The target was a type-4 uracil-DNA glycosylase from the Terrabacteria group: MDSLFDVLEEENREERLAEVARQVSVCTRCDLARTRTNTVFGTGDPYSPLMLIGEGPGENEDASGLPFVGRAGKLLDDILAAVNLTREQIYLTNVVKCRASEELNGRIRNRQPNAKEIRACNPYLQAQLETIKPKVILCLGAPAARTVIDPNFKITRDRGKWYRAHGAQAMATFHPAYILRQRGEELRQTKLQVWQDIQNVYAEYEKVLES

The starting design was a 72-residue minibinder: MKSLREKAEEGLESIEEYQDELEEAFKKKGLDYIFYDILDQLMEIKENPENFSEEDFKGAIEDFVELVKRLD

Structure prediction before any mutation:
């Protein structure tokens, strides 16, 4: 009995995600709908046990409709390649699906999504989590960690540790954009911390694949 | 005459000299994300100057100056 429902659920995973993506593409649940160019739902393997969750789209992501395609996204690719992972082996998304921006001197600047926007977008992240049922989650940055793991999460204190969230083993590390902003010795230390974190995540990912 | 790459590099170096103080001040005002967006653009200009114009650099500096004025 349960196995039939499980089989049907698994066979429909792509269709379920495609339906949520269609809902996102026309969403007006928050004010970001007025300023985005494209929504950015997610990409990768919906059957992967590993899901990476970032903050939200920047300018390049907004223009293309794809997550992590700017400078931070290119660095993320290097981080994944260091443990022999590609985007096609994971599922990659953000806590909000629309670019958060504001105007300064007639130019549009990225900003952090606020709590109201994250709450409005959260049902889509929950649908992705419930559909994909990852075994391992890696949160990229504090907004993702606070949304997925613990609202009181402090990235510098709490990264690199394992937590239970959404039926998965969850860890947070620094967002690639944070790495890009570091200098000198702080950059070296930040890179080492992220390297340790991604190795631990990869080890857990491989354990799940073997089971 | 300085290249766009050199201008962006010098701008970044000047800001980086005070970056810890600026980050703290902007965070208190909720302006730290815009500050980082401006820094990210300057880094892009430094790394890929062929994709940007002098107006892009000038705009980033003008935006930084405006952001600093909001600390008052």
């Amino acid at each position: 009995m349960d196995s039939l429902f499980d089989v049907l659920e698994e066979e429909n995973r792509e269709e379920r995600l495609a339906e949520v993506a269609r809902q996102v593409s026309v969403c007006t649940r928050c004010d970001l709908a007025r300023t985005r160019t494209n929504t950015v739902f997610g990409t990768g393997d919906p059957y992967s046990p590993l899901m990476l969750i970032g903050e939200g789209p920047g300018e390049n992501e907004d223009a293309s409709g794809l997550p992590f395609v700017g400078r931070a996204g290119k660095l993320l690719d290097d981080i994944l390649a260091a443990v022999n992972l590609t985007r096609e082996q994971i599922y990659l998304t953000n806590v909000v699906k629309c670019r958060a921006s504001e105007e300064l001197n007639g130019r549009i600047r990225n900003r952090q999504p606020n709590a109201k926007e994250i709450r409005a977008c959260n049902p889509y992240l929950q649908a992705q989590l419930e559909t994909i049922k990852p075994k391992v989650i890696l949160c990229l940055g504090a907004p993702a960690a606070r949304t997925v793991i613990d609202p009181n999460f402090k990235i510098t204190r709490d990264r690199g540790k394992w937590y239970r969230a959404h039926g998965a083993q969850a860890m947070a590390t620094f967002h690639p954009a944070y790495i890009l902003r570091q200098r000198g010795e702080e950059l070296r230390q930040t890179k080492l911390q992220v390297w340790q974190d991604i190795q631990n995540v990869y080890a857990e990912y491989e354990k799940v694949l073997e089971s | 005459m300085k290249s766009l790459r050199e201008k962006a590099e010098e701008g970044l170096e000047s800001i980086e000299e005070y970056q810890d103080e600026l980050e703290e001040a902007f965070k208190k005002k909720g302006l730290d994300y815009i500050f980082y967006d401006i820094l990210d653009q300057l880094m892009e200009i430094k790394e890929n100057p062929e994709n940007f114009s002098e107006e892009d650099f000038k705009g980033a500096i003008e935006d930084f100056v405006e952001l600093v004025k909001r600390l008052d």

The site was rich in arginine. On the target, strands and loops presented Glu102, Leu104, Asn105, Arg107 and Arg109 through Gln112, while helices carried Arg71, Leu180 and Arg181, with Arg183 in a nearby loop. The binder's helix 2 spanned both regions, helix 1 reached target Arg183, and helix 3 lay against the target's stretch from Leu104 to Arg109. All structures and binding effects described here came from computation, not measurement.

Each round made replacements in the reference, meaning the best binder so far.

## Round 1: D63A and E66Y

In helix 3, Asp63 formed salt bridges with target Arg107 and Arg109 and a hydrogen bond to Asn105. Both it and Glu66 touched target Leu104, and Glu66 also met target Asn105. D63A and E66Y, applied together, yielded a far looser predicted binder. The variant could not be placed reliably on the target. Losing a carboxylate between two arginines was a plausible cause, though the tyrosine may have contributed.

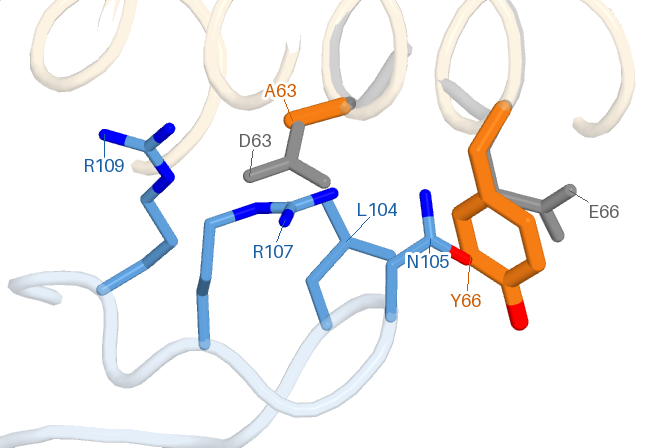
D63A and E66Y laid onto the earlier pose, with old side chains gray, new ones orange, and target Leu104, Asn105, Arg107 and Arg109 blue. These views use one predicted model apiece and draw its polar contacts as dashes; only those that persist from model to model count as bonds in the text.

## Round 2: E16D and D63N

E16D shortened a helix 1 side chain resting against target Arg183, and D63N neutralized the aspartate bridging target Arg107 and Arg109. With both present, the binder's hold was predicted to loosen greatly. Again no dependable binding arrangement emerged. Asparagine is close to aspartate in size, so charge may have mattered at position 63, although neither replacement was tested alone.

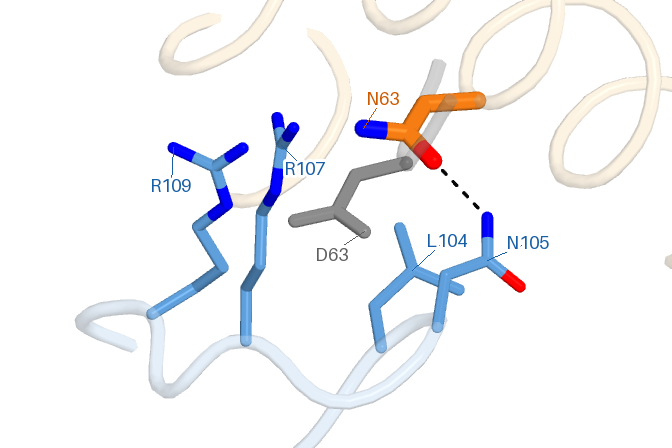
D63N among target Leu104, Asn105, Arg107 and Arg109.

## Round 3: E16Y

E16Y put an aromatic ring where Glu16 had touched target Arg183. No appreciable effect on affinity was expected. Tyr16 kept that contact, while binder Gln19 lost its hydrogen bond to the same arginine. The position apparently tolerated either side chain.

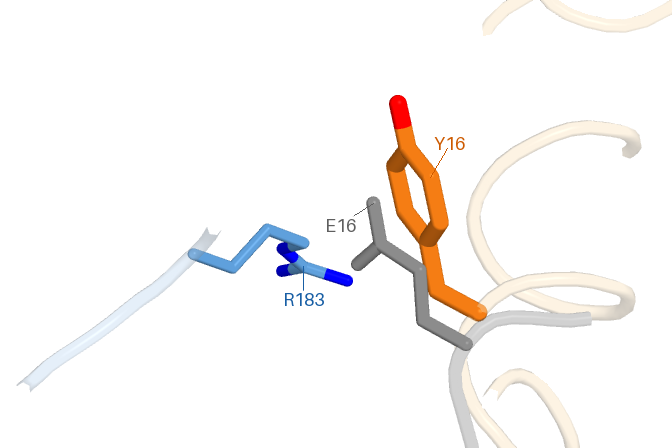
E16Y beside target Arg183.

## Round 4: Y33G and E44D

In helix 2, Tyr33 lay against target Glu55, Arg111 and Gln112, and Glu44 formed a salt bridge with target Arg71. With Y33G and E44D in place, modelled binding was stronger, and this variant became the reference. Gly33 only grazed target Asn110, Arg111 and Gln112, and Asp44 touched target Arg71 without the bridge. These reduced contacts did not explain the gain, though the bulky ring may have fitted awkwardly.

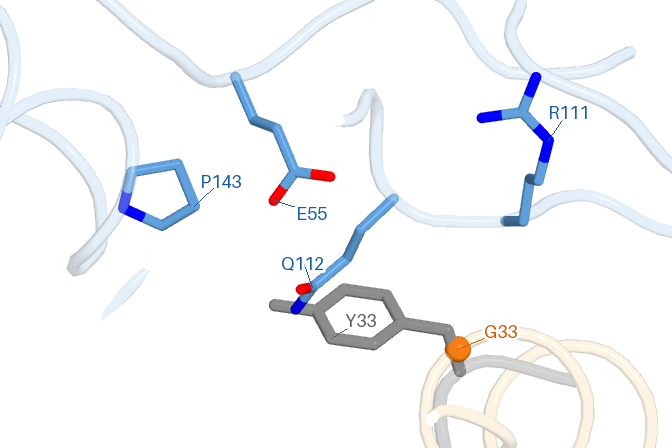
Y33G with target Glu55, Arg111, Gln112 and Pro143.

## Round 5: E16Y and L39F

In the new reference, Glu16 had a salt bridge to target Arg183, while Leu39 in helix 2 scarcely reached target Arg181. The prediction was that E16Y with L39F strengthened binding, and both were carried forward. Phe39 settled against target Arg181, Tyr16 leaned on target Arg183, and binder Glu13 took over the salt bridge. Aromatic rings can lie along arginine's flat charged group. Round 3 pointed toward Phe39 as the contributor, but it was never tried alone.

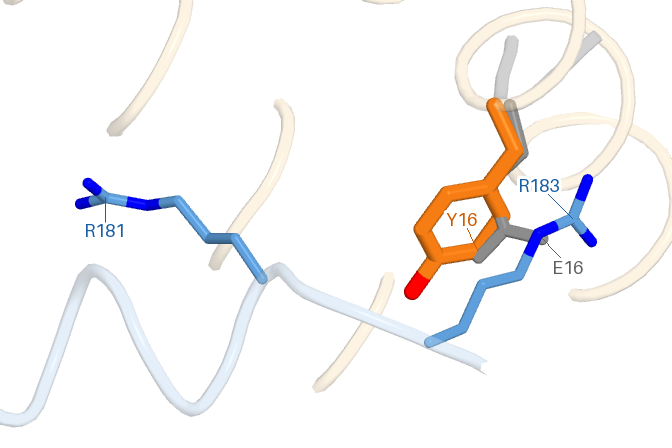
E16Y near target Arg181 and Arg183.

## Round 6: M43W and E47D

Further along helix 2, Met43 now touched target Leu180 and Arg181, and Glu47 paired with target Arg71. M43W and E47D yielded a binder computed to be roughly equivalent to the reference, which stayed. Trp43 only brushed the target, but Asp47 kept its salt bridge. Binder Asp44 also bridged to target Arg71, and binder Tyr16 hydrogen-bonded to the target's Arg181 backbone, perhaps offsetting the lost packing.

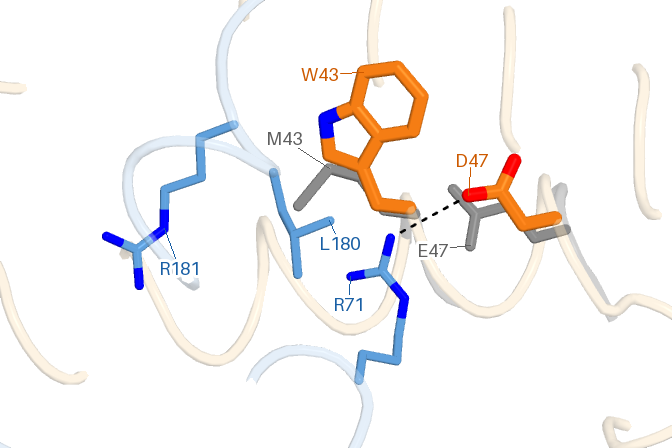
M43W and E47D with target Arg71, Leu180 and Arg181.

## Round 7: I38E and E66I

Ile38 in helix 2 supported target Arg109, and Glu66 in helix 3 touched target Leu104 and Asn105. With I38E and E66I present, the predicted hold loosened sharply. Glu38 gained a salt bridge to target Arg109, but binder Asp37 lost its own. Binder Ile34 traded its packing against target Glu102 and Arg109 for a backbone hydrogen bond to the latter, and Ile66 retained only target Asn105. The added acid may have disrupted an existing network, though I66's reduced contact could also have mattered.

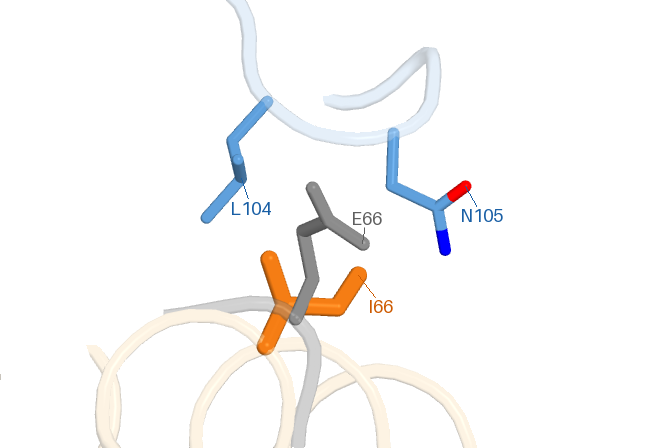
E66I beside target Leu104 and Asn105.

## Round 8: G59N

G59N added a side chain in helix 3, where Gly59 hardly met target Arg107 and Arg109. The expected effect on affinity was negligible. Asn59 touched and hydrogen-bonded to target Arg107, while binder Asp63 shifted its packing from that arginine to target Arg109. Contact seemed to have been redistributed rather than added.

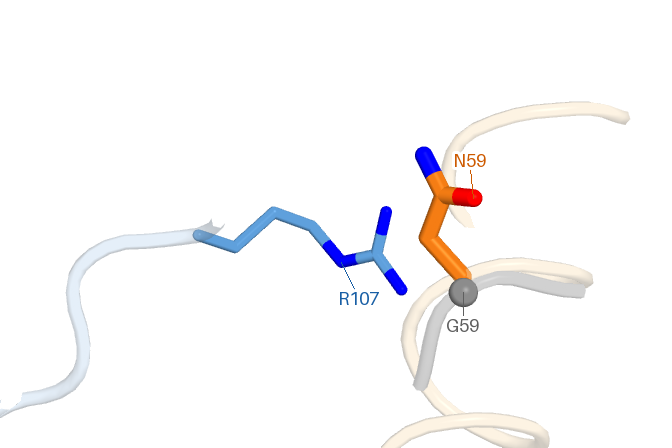
G59N next to target Arg107.

## Round 9: Y36F

Tyr36 in helix 2 rested against target Arg181. With Y36F in place, predicted binding was about the same as for the reference. Phe36 preserved the contact, suggesting that the hydroxyl contributed little.

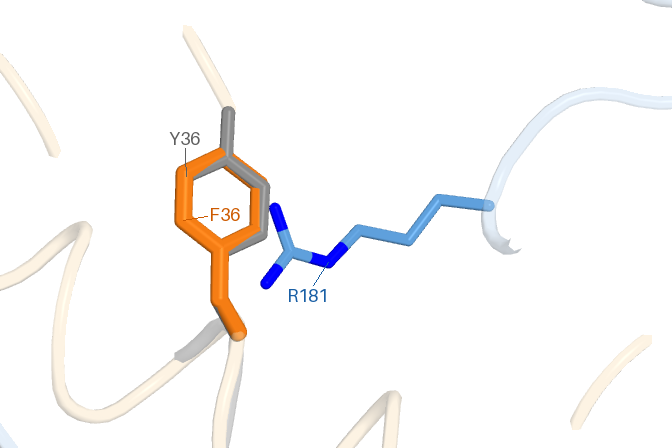
Y36F beside target Arg181.

## Round 10: E13F and D37E

Glu13 in helix 1 paired with target Arg183. Asp37 in helix 2 bridged to target Arg109 and hydrogen-bonded to both the backbone and side chain of target Asn110. E13F with D37E was predicted to weaken binding greatly. Phe13 found no stable partner. Glu37 kept the bridge and backbone bond, but lost the side-chain bond and approached the like charge of target Glu59. Binder Met43 also lost its packing. Both the longer acid and the missing helix 1 salt bridge were plausible causes.

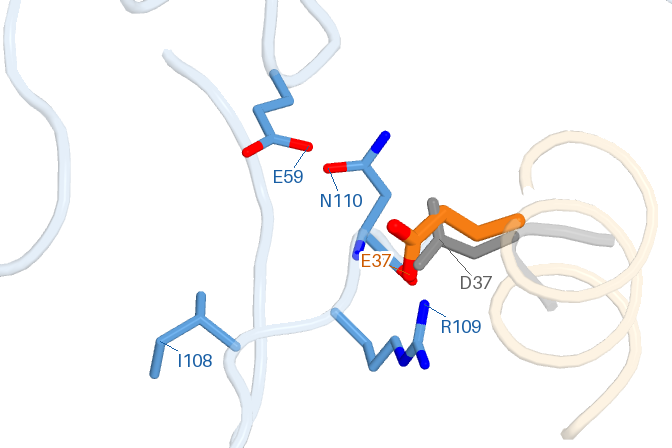
D37E with target Glu59, Ile108, Arg109 and Asn110.

## Round 11: Y16H

Binder Tyr16 lay against target Arg183. Y16H yielded a binder modelled as comparable to the reference. His16 kept the contact, so a smaller ring apparently sufficed. Binder Gln19 gained a hydrogen bond to the target's Arg181 backbone, while binder Asp20 came near the similarly charged target Glu186.

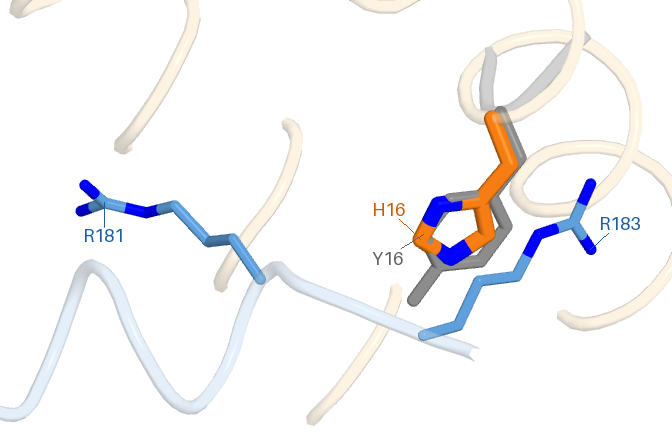
Y16H near target Arg181 and Arg183.

## Round 12: Y36D

Y36D exchanged the ring touching target Arg181 for a short acid. With it present, the binder's grip was expected to hold about steady. Asp36 maintained contact and added a salt bridge, and binder Gln19 hydrogen-bonded to that arginine's backbone. Charge pairing may have compensated for the missing ring.

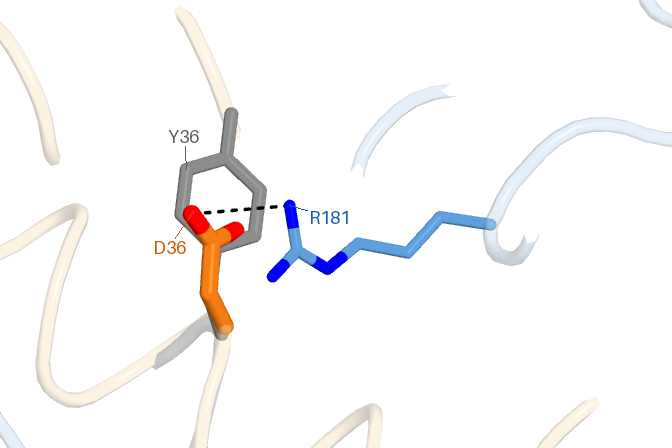
Y36D beside target Arg181.

## Round 13: Y36F and G59D

Tyr36 contacted target Arg181, while Gly59 skirted target Arg107 and Arg109. The computed effect of Y36F with G59D on affinity was essentially none. Phe36 kept its contact and Asp59 formed a salt bridge with target Arg107, but binder Asp63 again shifted its packing to target Arg109. An arginine already served by acids probably had little to gain from another.

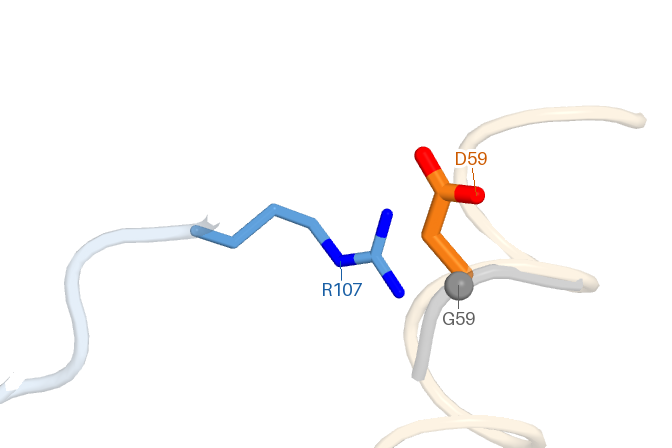
G59D next to target Arg107.

## Round 14: I34T and L67F

Ile34 in helix 2 nestled against target Glu102 and Arg109, and Leu67 in helix 3 just reached target Leu104. With I34T and L67F in place, predicted binding was far weaker than for the reference. Yet Thr34 kept its contacts and hydrogen-bonded to target Glu102 and the Asn110 backbone, while Phe67 pressed against target Leu104. Binder Met43, however, lost its packing against target Leu180 and Arg181. Burying a polar hydroxyl or accommodating a larger ring may have cost more than the new contacts returned.

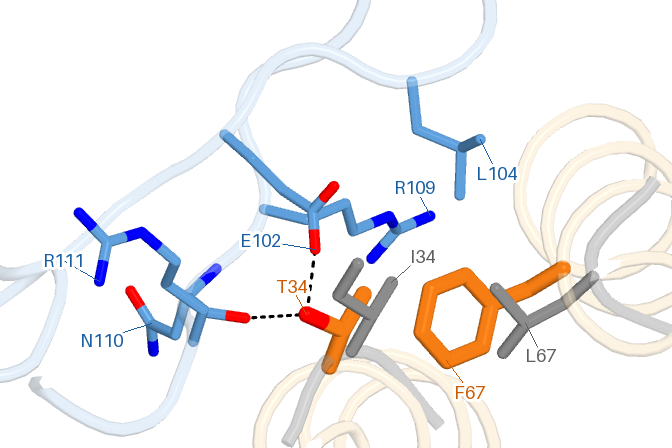
I34T and L67F with target Glu102, Leu104, Arg109, Asn110 and Arg111.

## Round 15: M43L

Binder Met43 touched target Leu180 and Arg181. The prediction was that M43L strengthened binding, and the variant became the reference. Leu43 retained only target Arg181, but other binder residues gained contacts: Tyr16 hydrogen-bonded to that arginine's backbone, Asp44 bridged to target Arg71, and Asp63 settled against target Arg109. The shorter, less flexible leucine may have let the binder seat better.

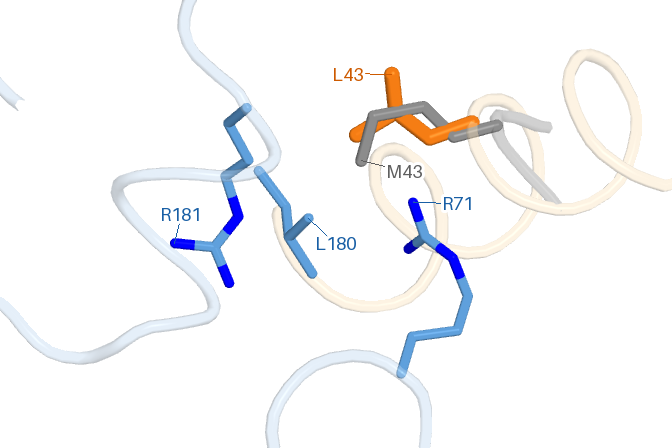
M43L with target Arg71, Leu180 and Arg181.

## Round 16: G59N

The backbone of binder Gly59 now hydrogen-bonded to target Arg107. G59N, applied here, yielded a predicted equivalent of the reference and was not kept. As in round 8, Asn59 touched and hydrogen-bonded to that arginine while binder Asp63 lost its packing there, suggesting another even trade.

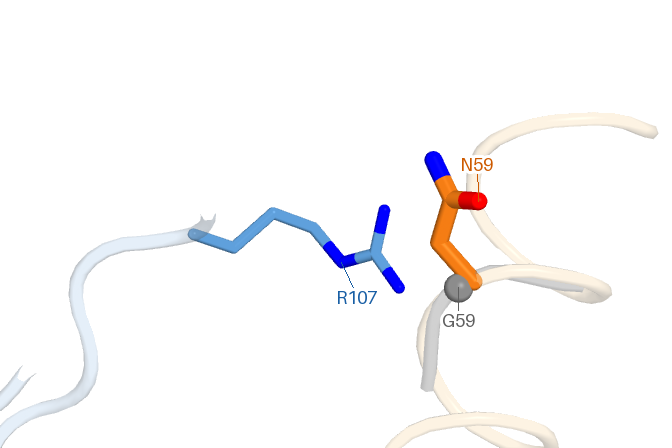
G59N beside target Arg107.

## What the target favored

The best design came from round 15 and carried E16Y, Y33G, L39F, M43L and E44D. It had a confidently modelled interface and was predicted to bind far better than the start.

Its sequence was: MKSLREKAEEGLESIYEYQDELEEAFKKKGLDGIFYDIFDQLLDIKENPENFSEEDFKGAIEDFVELVKRLD

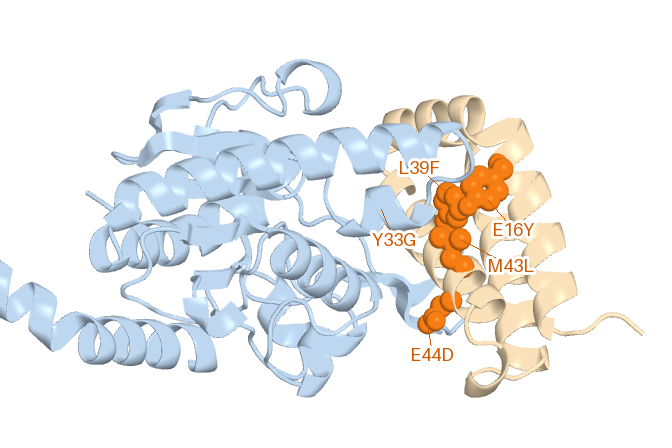
The final complex, with the target pale blue, the binder pale orange, and side chains differing from the start as orange spheres.

The predictions favored precisely placed acids facing the target's arginines. Binder Asp37 engaged target Arg109 and Asn110, and binder Asp63 engaged target Asn105, Arg107 and Arg109, with the nonpolar binder residues Ile34 and Ile38 alongside. Every variant altering one of these four fared far worse, although each carried a second replacement. Binder Glu13, Asp40, Asp44 and Glu62 supplied further salt bridges.

Near target Arg181, the predictions favored leucine at binder position 43 over methionine or tryptophan. They also favored Phe39 together with Tyr16, and Gly33 together with Asp44. Binder positions 16, 36 and 59 tolerated several side chains without a clear gain. The changes to avoid appeared to be neutralizing Asp63, lengthening Asp37, and making positions 34 or 38 polar, even where that offered a new hydrogen bond or salt bridge.